# Mutating a minibinder against 16S rRNA aminocarboxypropyltransferase

A phenylalanine in a surface loop is the landmark of this site on the 16S rRNA aminocarboxypropyltransferase of Methanothermobacter thermautotrophicus. The site also takes in a lysine-bearing loop and a helix rich in charged side chains.

Target sequence: MKIVVYHAEECDRKKCTSLKLGRKGKFKIVSSLNQLPRGALVLNPFSEKAVSPEDRDMVLRRGIAALDCSWKKVKKSSVIFQTARNHRSLPFLVAANPTNYGKPCILSTAEAVAATLYIVGLKDIASDIMSYFKWGPHFLDLNRELLEAYSRAENSLEVVEIQKKFIGG

Starting binder: QIIIIKIILFIILTIISKIITKITVKKADKDSDKYLKKRGISLEKYKKYLEKALTKSFERKAEKIVKKA

Predicted complex (target, then binder):
Amino acid sequence: MKIVVYHAEECDRKKCTSLKLGRKGKFKIVSSLNQLPRGALVLNPFSEKAVSPEDRDMVLRRGIAALDCSWKKVKKSSVIFQTARNHRSLPFLVAANPTNYGKPCILSTAEAVAATLYIVGLKDIASDIMSYFKWGPHFLDLNRELLEAYSRAENSLEVVEIQKKFIGG
Amino acid sequence: QIIIIKIILFIILTIISKIITKITVKKADKDSDKYLKKRGISLEKYKKYLEKALTKSFERKAEKIVKKA
Repeated sequence: MKIVVYHAEECDRKKCTSLKLGRKGKFKIVSSLNQLPRGALVLNPFSEKAVSPEDRDMVLRRGIAALDCSWKKVKKSSVIFQTARNHRSLPFLVAANPTNYGKPCILSTAEAVAATLYIVGLKDIASDIMSYFKWGPHFLDLNRELLEAYSRAENSLEVVEIQKKFIGG
Repeated sequence: QIIIIKIILFIILTIISKIITKITVKKADKDSDKYLKKRGISLEKYKKYLEKALTKSFERKAEKIVKKA
């Protein structure tokens, strides 16, 4: 199972969780969108489809792709939109990274990947990824109730209903 | 005596956790308004959730620390 992260040019060294995991051999860092695994789950904050346990097979067989850049900078002609059906957003979660601590849904790349893995039932891999950050285990504990509930959902629609139950609207 | 020390440690950790929680909720309230409006999430419900989640998380952490002491 592959975790491949596109990193555009230079990373802000203070916030580049993907590069740290790349150095630890947990992420594969690529400099071109064409290098992202085809058929992988693509973490896209603008996707209307939430990550859910139904995505487990896609993640296991094809991996996870993430973009460590602003999605506003991604051209609409990009090859990544040829697999739009594989794009997923994360449901409501609280950030634990130091820069955005306590903020809703402003997750580091490491947090986003770990949450995806947790929701699809790969909880040990999620914990391993977060263990590389002192604040990482706290991310999983802070969101324990949400992540456990999302991981028990059947599909994306149920994940959204669980989100509404916790934080309503 | 060991029990008394563990009780005192737990009280200290709880006080620290309450202070951190209050500061975090106040800061997140200020910083989160834009995102909450975009998602249609009530600021009040978000603050209540965050306070509860932080409290539970810190309580679990405090219990682990006291158990190992």

All structures and binding changes here are computed, and none is confirmed by measurement. The binder has 69 residues, and every target residue mentioned is numbered above 70.

## Trial 1: A28S+D31T+S32T+R39Y

Binder Asp31 forms a salt bridge with target Lys103, Ser32 rests on Pro104, and Ala28 and Arg39 only graze the surface. Following these mutations, the binder is predicted to bind about as tightly as the start, which stays. Tyr39 hydrogen-bonds to the Leu90 backbone, and Asp29 takes over the Lys103 bridge, perhaps compensating for Asp31.

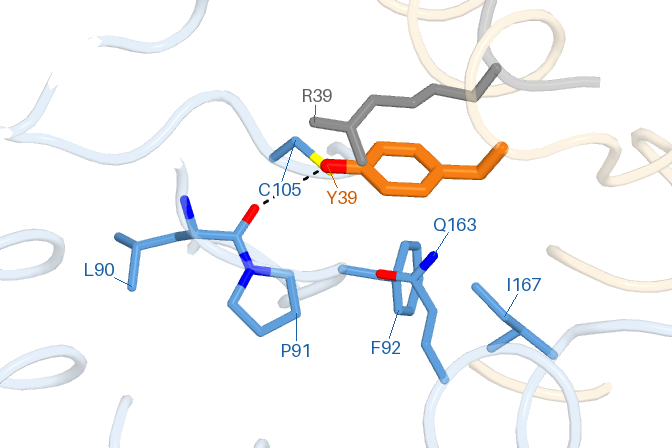
R39Y near target Leu90 and Phe92, with the old side chain gray, the new one orange and target residues blue. Each close-up shows one of several predicted models, with close polar atoms joined by dashes; only those that persist from model to model count as bonds in the text.

## Trial 2: A28K+R39Y+K56Y+R60K

Ala28, Arg39 and Lys56 make marginal contact, while Arg60 bridges to target Asp141 and Glu145. So here's the deal: this variant is predicted to bind worse. Tyr56 reaches Arg144, but Lys60 loses the bridges while remaining near that positive charge. Lysine may lack the reach of arginine, though the mutation isn't isolated.

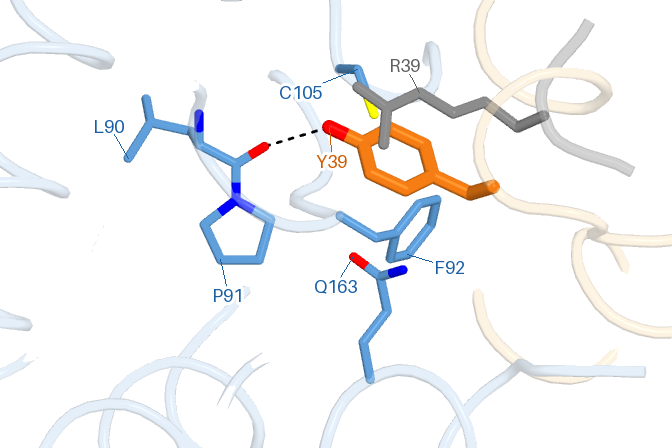
R39Y near target Leu90, Pro91 and Cys105.

## Trial 3: S32W

Ser32, on binder helix 2, sits against target Pro104. With tryptophan there, the modelled grip loosens. The ring spreads across Gly102, Lys103 and Pro104, but Asp31 loses its salt bridge, possibly crowded out.

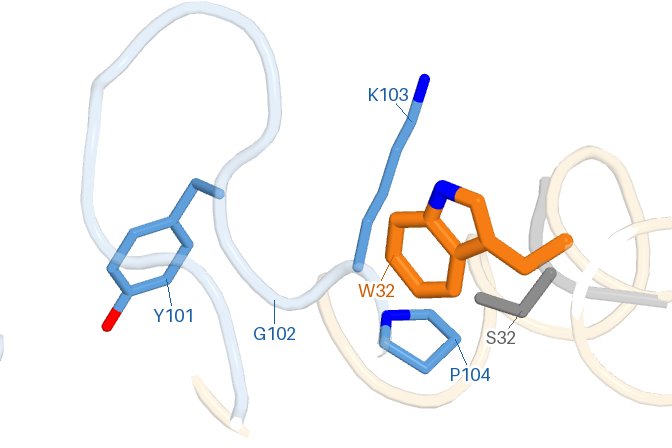
S32W beside target Gly102, Lys103 and Pro104.

## Trial 4: T24V+S32T+Y35E+R39Y

Thr24 touches target Tyr101, Ser32 and Tyr35 share Pro104, and Arg39 is peripheral. The model expects binding to hold, so nothing is kept. Glu35 trades Cys105 for Ile106, and Tyr39 meets Phe92, Cys105 and Gln163. The added packing may offset the loss of Asp31's bridge.

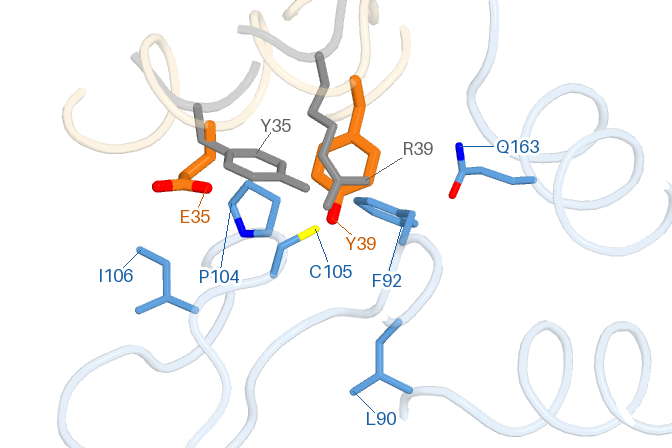
R39Y and Y35E with target Phe92, Cys105 and Ile106.

## Trial 5: A28S+D31T+R39Y+E51Y

Of these residues, only Asp31 engages the target firmly, through Lys103. Per the model, binding moves downward. Ser28 hydrogen-bonds to the Gly102 backbone, but neutral Thr31 cannot form a salt bridge. Unlike in trial 1, no other acid steps in, which may explain the difference.

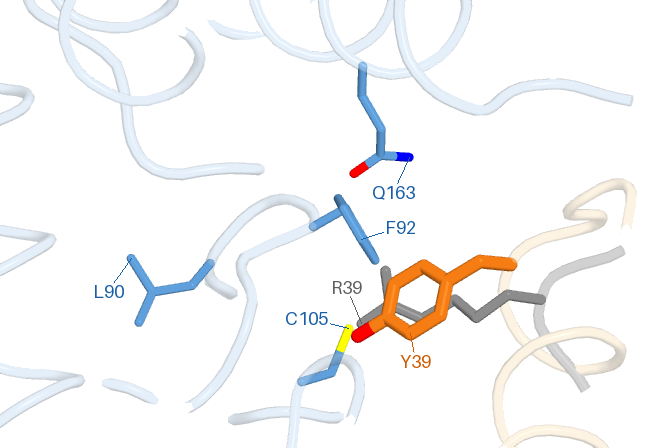
R39Y near target Phe92 and Cys105.

## Trial 6: S57Y

Ser57, on binder helix 3, hydrogen-bonds to target His138 and Asp141 and touches Leu142. The predicted interaction suffers. Tyr57 keeps the His138 bond but gives up the Asp141 bond and the Leu142 contact, suggesting too little room for a ring.

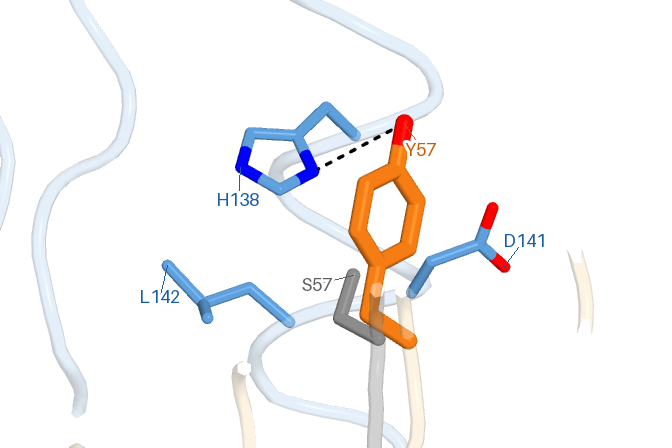
S57Y with target His138, Asp141 and Leu142.

## Trial 7: A53V+R60Y

Ala53 brushes target Leu142, and Arg60 pairs with Asp141 and Glu145. Following these mutations, the binder is expected to bind far less tightly. Val53 presses on Leu142, Ser57 loses its Asp141 bond, and Tyr60 finds no lasting partner. Both the lost charge and the bulk at 53 could contribute.

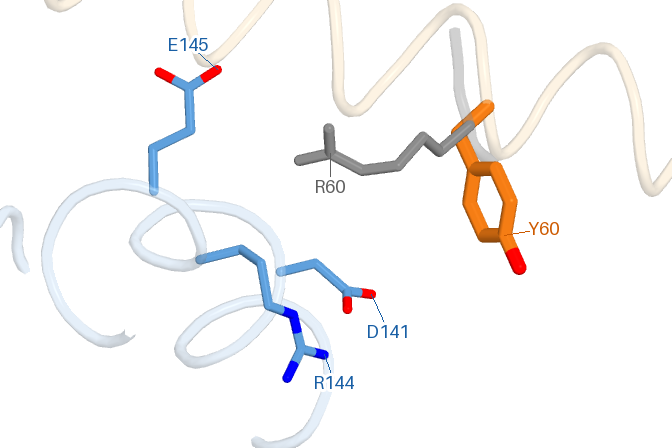
R60Y with target Asp141, Arg144 and Glu145.

## Trial 8: L50W

Leu50, on helix 3, lies against target Val94. Here's the deal with tryptophan: predicted binding is much worse. Trp50 also reaches Tyr101, Gly102 and Leu142, but binder Leu54 loses Tyr101 and Tyr35 loses Pro104. The ring probably acts as a wedge, touching more while spoiling the surrounding fit.

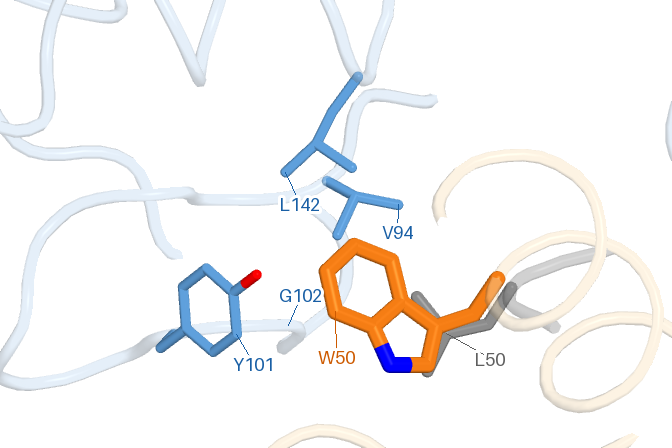
L50W among target Val94, Tyr101 and Leu142.

## Trial 9: Y46L+L50N

Tyr46 nestles against target Phe92 and Pro104 and hydrogen-bonds to the Gly102 backbone, while Leu50 covers Val94. The computed grip loosens sharply. The binder can't be placed reliably, so its new contacts are unknown. Removing a ring and making its neighbor polar plausibly dismantles the hydrophobic center.

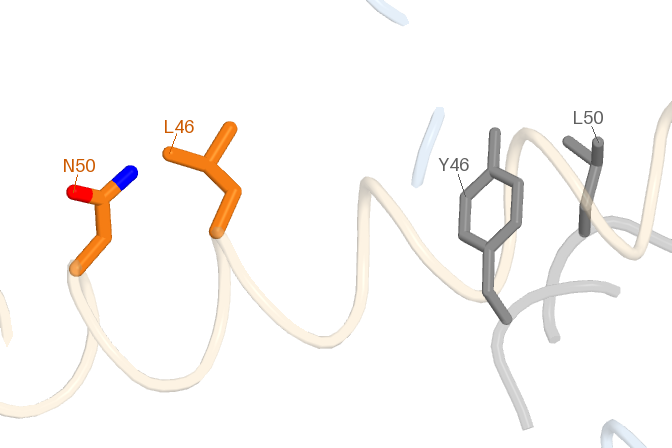
Y46L and L50N, with the old binder laid onto the new pose and no target residue close enough to draw.

## Trial 10: Y35I

Tyr35, on helix 2, contacts target Pro104 and Cys105. For Y35I, the model expects binding to rise, making this the best design so far. Ile35 keeps those partners and adds Ile106, while Arg39 now touches Cys105 and hydrogen-bonds to the Leu90 backbone. A compact, branched hydrophobe may let the helix settle more snugly.

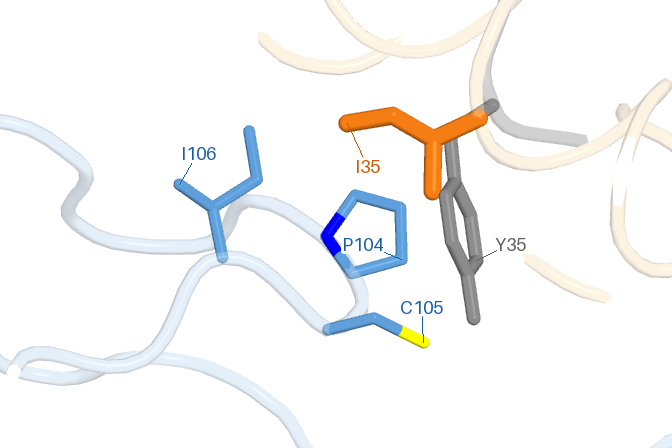
Y35I against target Pro104, Cys105 and Ile106.

## Trial 11: S32V+R39T+I41R+Y46H

In the Ile35 design, Ser32 touches target Pro104, Arg39 holds Leu90, Ile41 meets Ile167, and Tyr46 leans on Phe92. Per the model, binding moves steeply downward, and no trustworthy arrangement emerges. More polar side chains at 41 and 46 probably suit this greasy patch poorly, but the blame can't be divided.

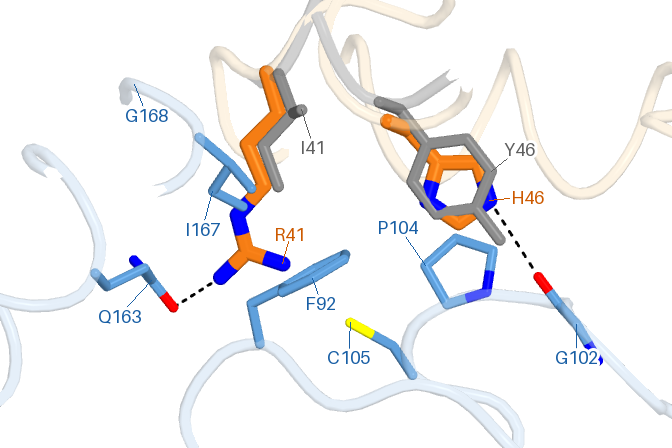
Y46H and I41R with target Phe92, Pro104 and Ile167.

## Trial 12: Y46F+Y49H+K56R+K61E

Tyr46 and Tyr49 share target Phe92, Lys56 skims Glu145, and Lys61 has no steady partner. The predicted interaction benefits slightly, and all four mutations carry forward. Phe46 keeps its packing without the hydroxyl, so the Gly102 bond looks dispensable. His49 retains Phe92, Leu146 and Ile167 but loses Phe166. Arg56 bridges to Glu145, one possible source of the gain.

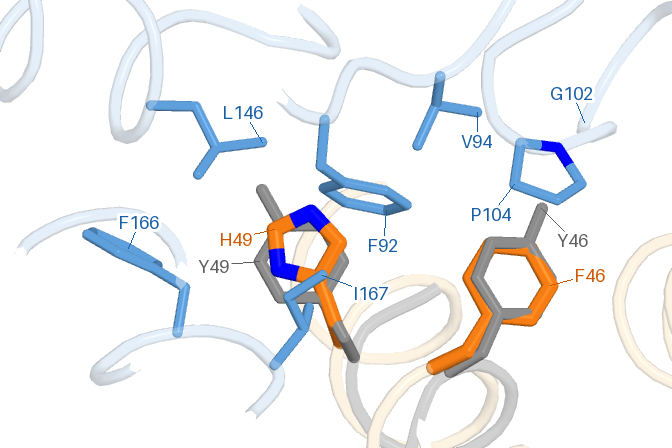
Y49H and Y46F with target Phe92, Pro104 and Leu146.

## Trial 13: S32D+S57A

Ser32 rests on target Pro104, and Ser57 hydrogen-bonds to His138 and Asp141. Following these mutations, the binder is predicted to bind more tightly and becomes the best design so far. Asp32 and Asp29 both bridge to Lys103, while Ala57 simply touches Asp141. Better charge pairing may outweigh the lost hydrogen bonds.

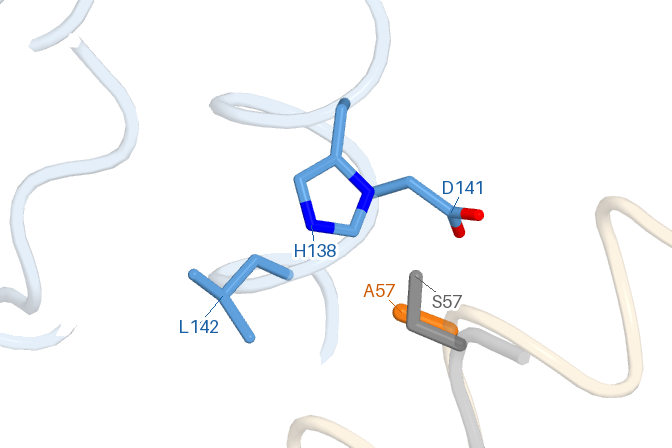
S57A beside target His138, Asp141 and Leu142.

## Trial 14: D29M+R39Y+K45I+F46I

Asp29 pairs with target Lys103, Arg39 bonds to Leu90 and Gln163, Lys45 grazes Ile167, and Phe46 contacts Phe92 and Pro104. The modelled grip loosens drastically, leaving the placement too uncertain to read. As in trials 9 and 11, position 46 loses its six-membered ring, making that the leading suspect.

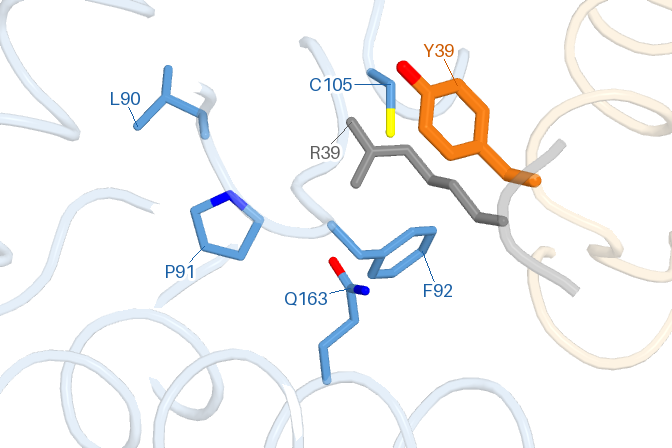
R39Y with target Leu90, Phe92 and Gln163.

## Trial 15: R39Y

Arg39 hydrogen-bonds to target Gln163 and the Leu90 backbone, and touches Cys105. For R39Y alone, the model expects binding to hold, and arginine stays. Tyr39 lies against Phe92 and Cys105, apparently an even trade of hydrogen bonds for ring packing.

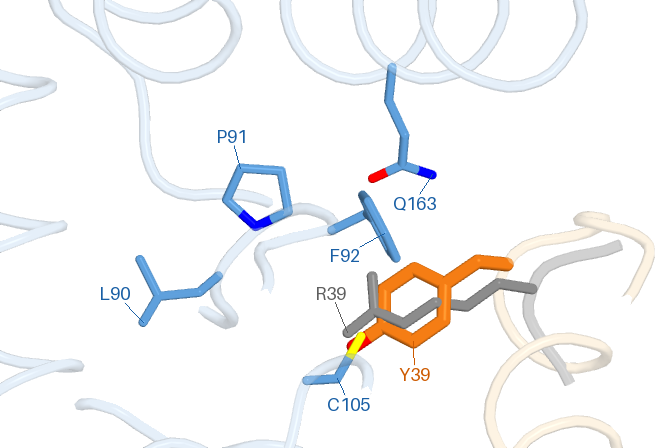
R39Y beside target Leu90, Phe92 and Cys105.

## Trial 16: H49Y+A57S

His49 contacts target Phe92, Leu146 and Ile167, and Ala57 touches Asp141. Per the model, restoring the original residues moves binding neither up nor down, and neither is kept. Tyr49 has the same partners, and Ser57 regains its hydrogen bonds. Unless these reversions cancel out, Asp32 is the likelier source of trial 13's gain.

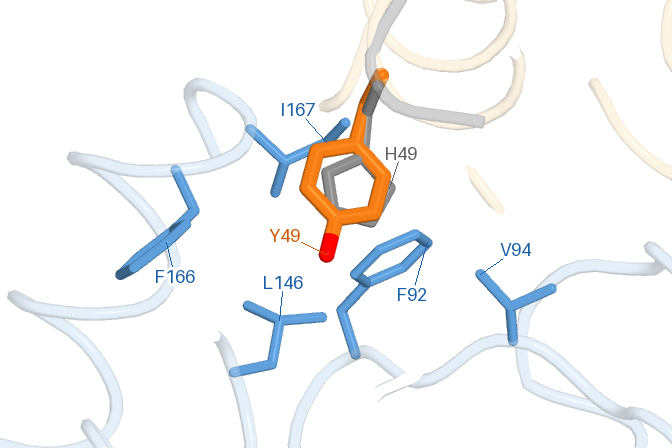
H49Y among target Phe92, Leu146 and Ile167.

## Trial 17: V25K+D32V+E44K+A53V

Asp32 bridges to target Lys103, Ala53 brushes Leu142, and Val25 and Glu44 have no lasting contacts. The predicted interaction suffers badly. Val32 keeps the packing but loses the bridge, and Val53 presses on Leu142 as Ala57 leaves Asp141. As in trial 7, lost charge pairing and crowding are both plausible causes.

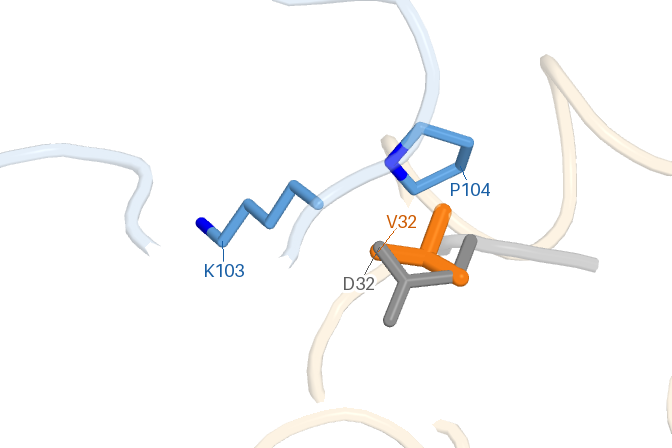
D32V beside target Lys103 and Pro104.

## What this target wants from a binder

The overall best comes from trial 13. It carries S32D+Y35I+Y46F+Y49H+K56R+S57A+K61E and is predicted to bind far better than the start.

Final binder: QIIIIKIILFIILTIISKIITKITVKKADKDDDKILKKRGISLEKFKKHLEKALTRAFEREAEKIVKKA

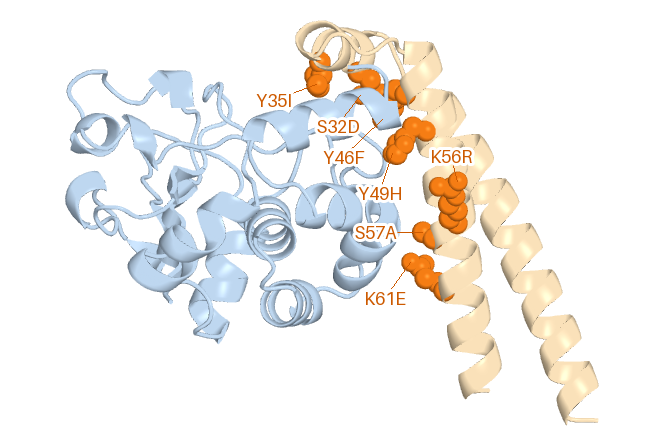
The final complex, with the target pale blue, the binder pale orange and side chains that differ from the start as orange spheres.

The predictions favor a hydrophobic center, with phenylalanine or tyrosine at binder position 46 against target Phe92 and Pro104. Ile41 and either histidine or tyrosine at 49 extend it toward Ile167, and Leu54 covers Tyr101 and Leu142. Isoleucine at 35, facing Cys105 and Ile106, is the only improvement traced to a single mutation. Position 39 accepts arginine or tyrosine.

On the flanks, the predictions favor complementary charges: aspartates at 29 and 32 for target Lys103, and arginine at 60 for Asp141 and Glu145. They argue against tryptophan at 32 or 50 and tyrosine at 57, where alanine or serine fits. On the weaker evidence of combined mutations, they also disfavor valine at 53, replacing Arg60, and leucine, isoleucine or histidine at 46.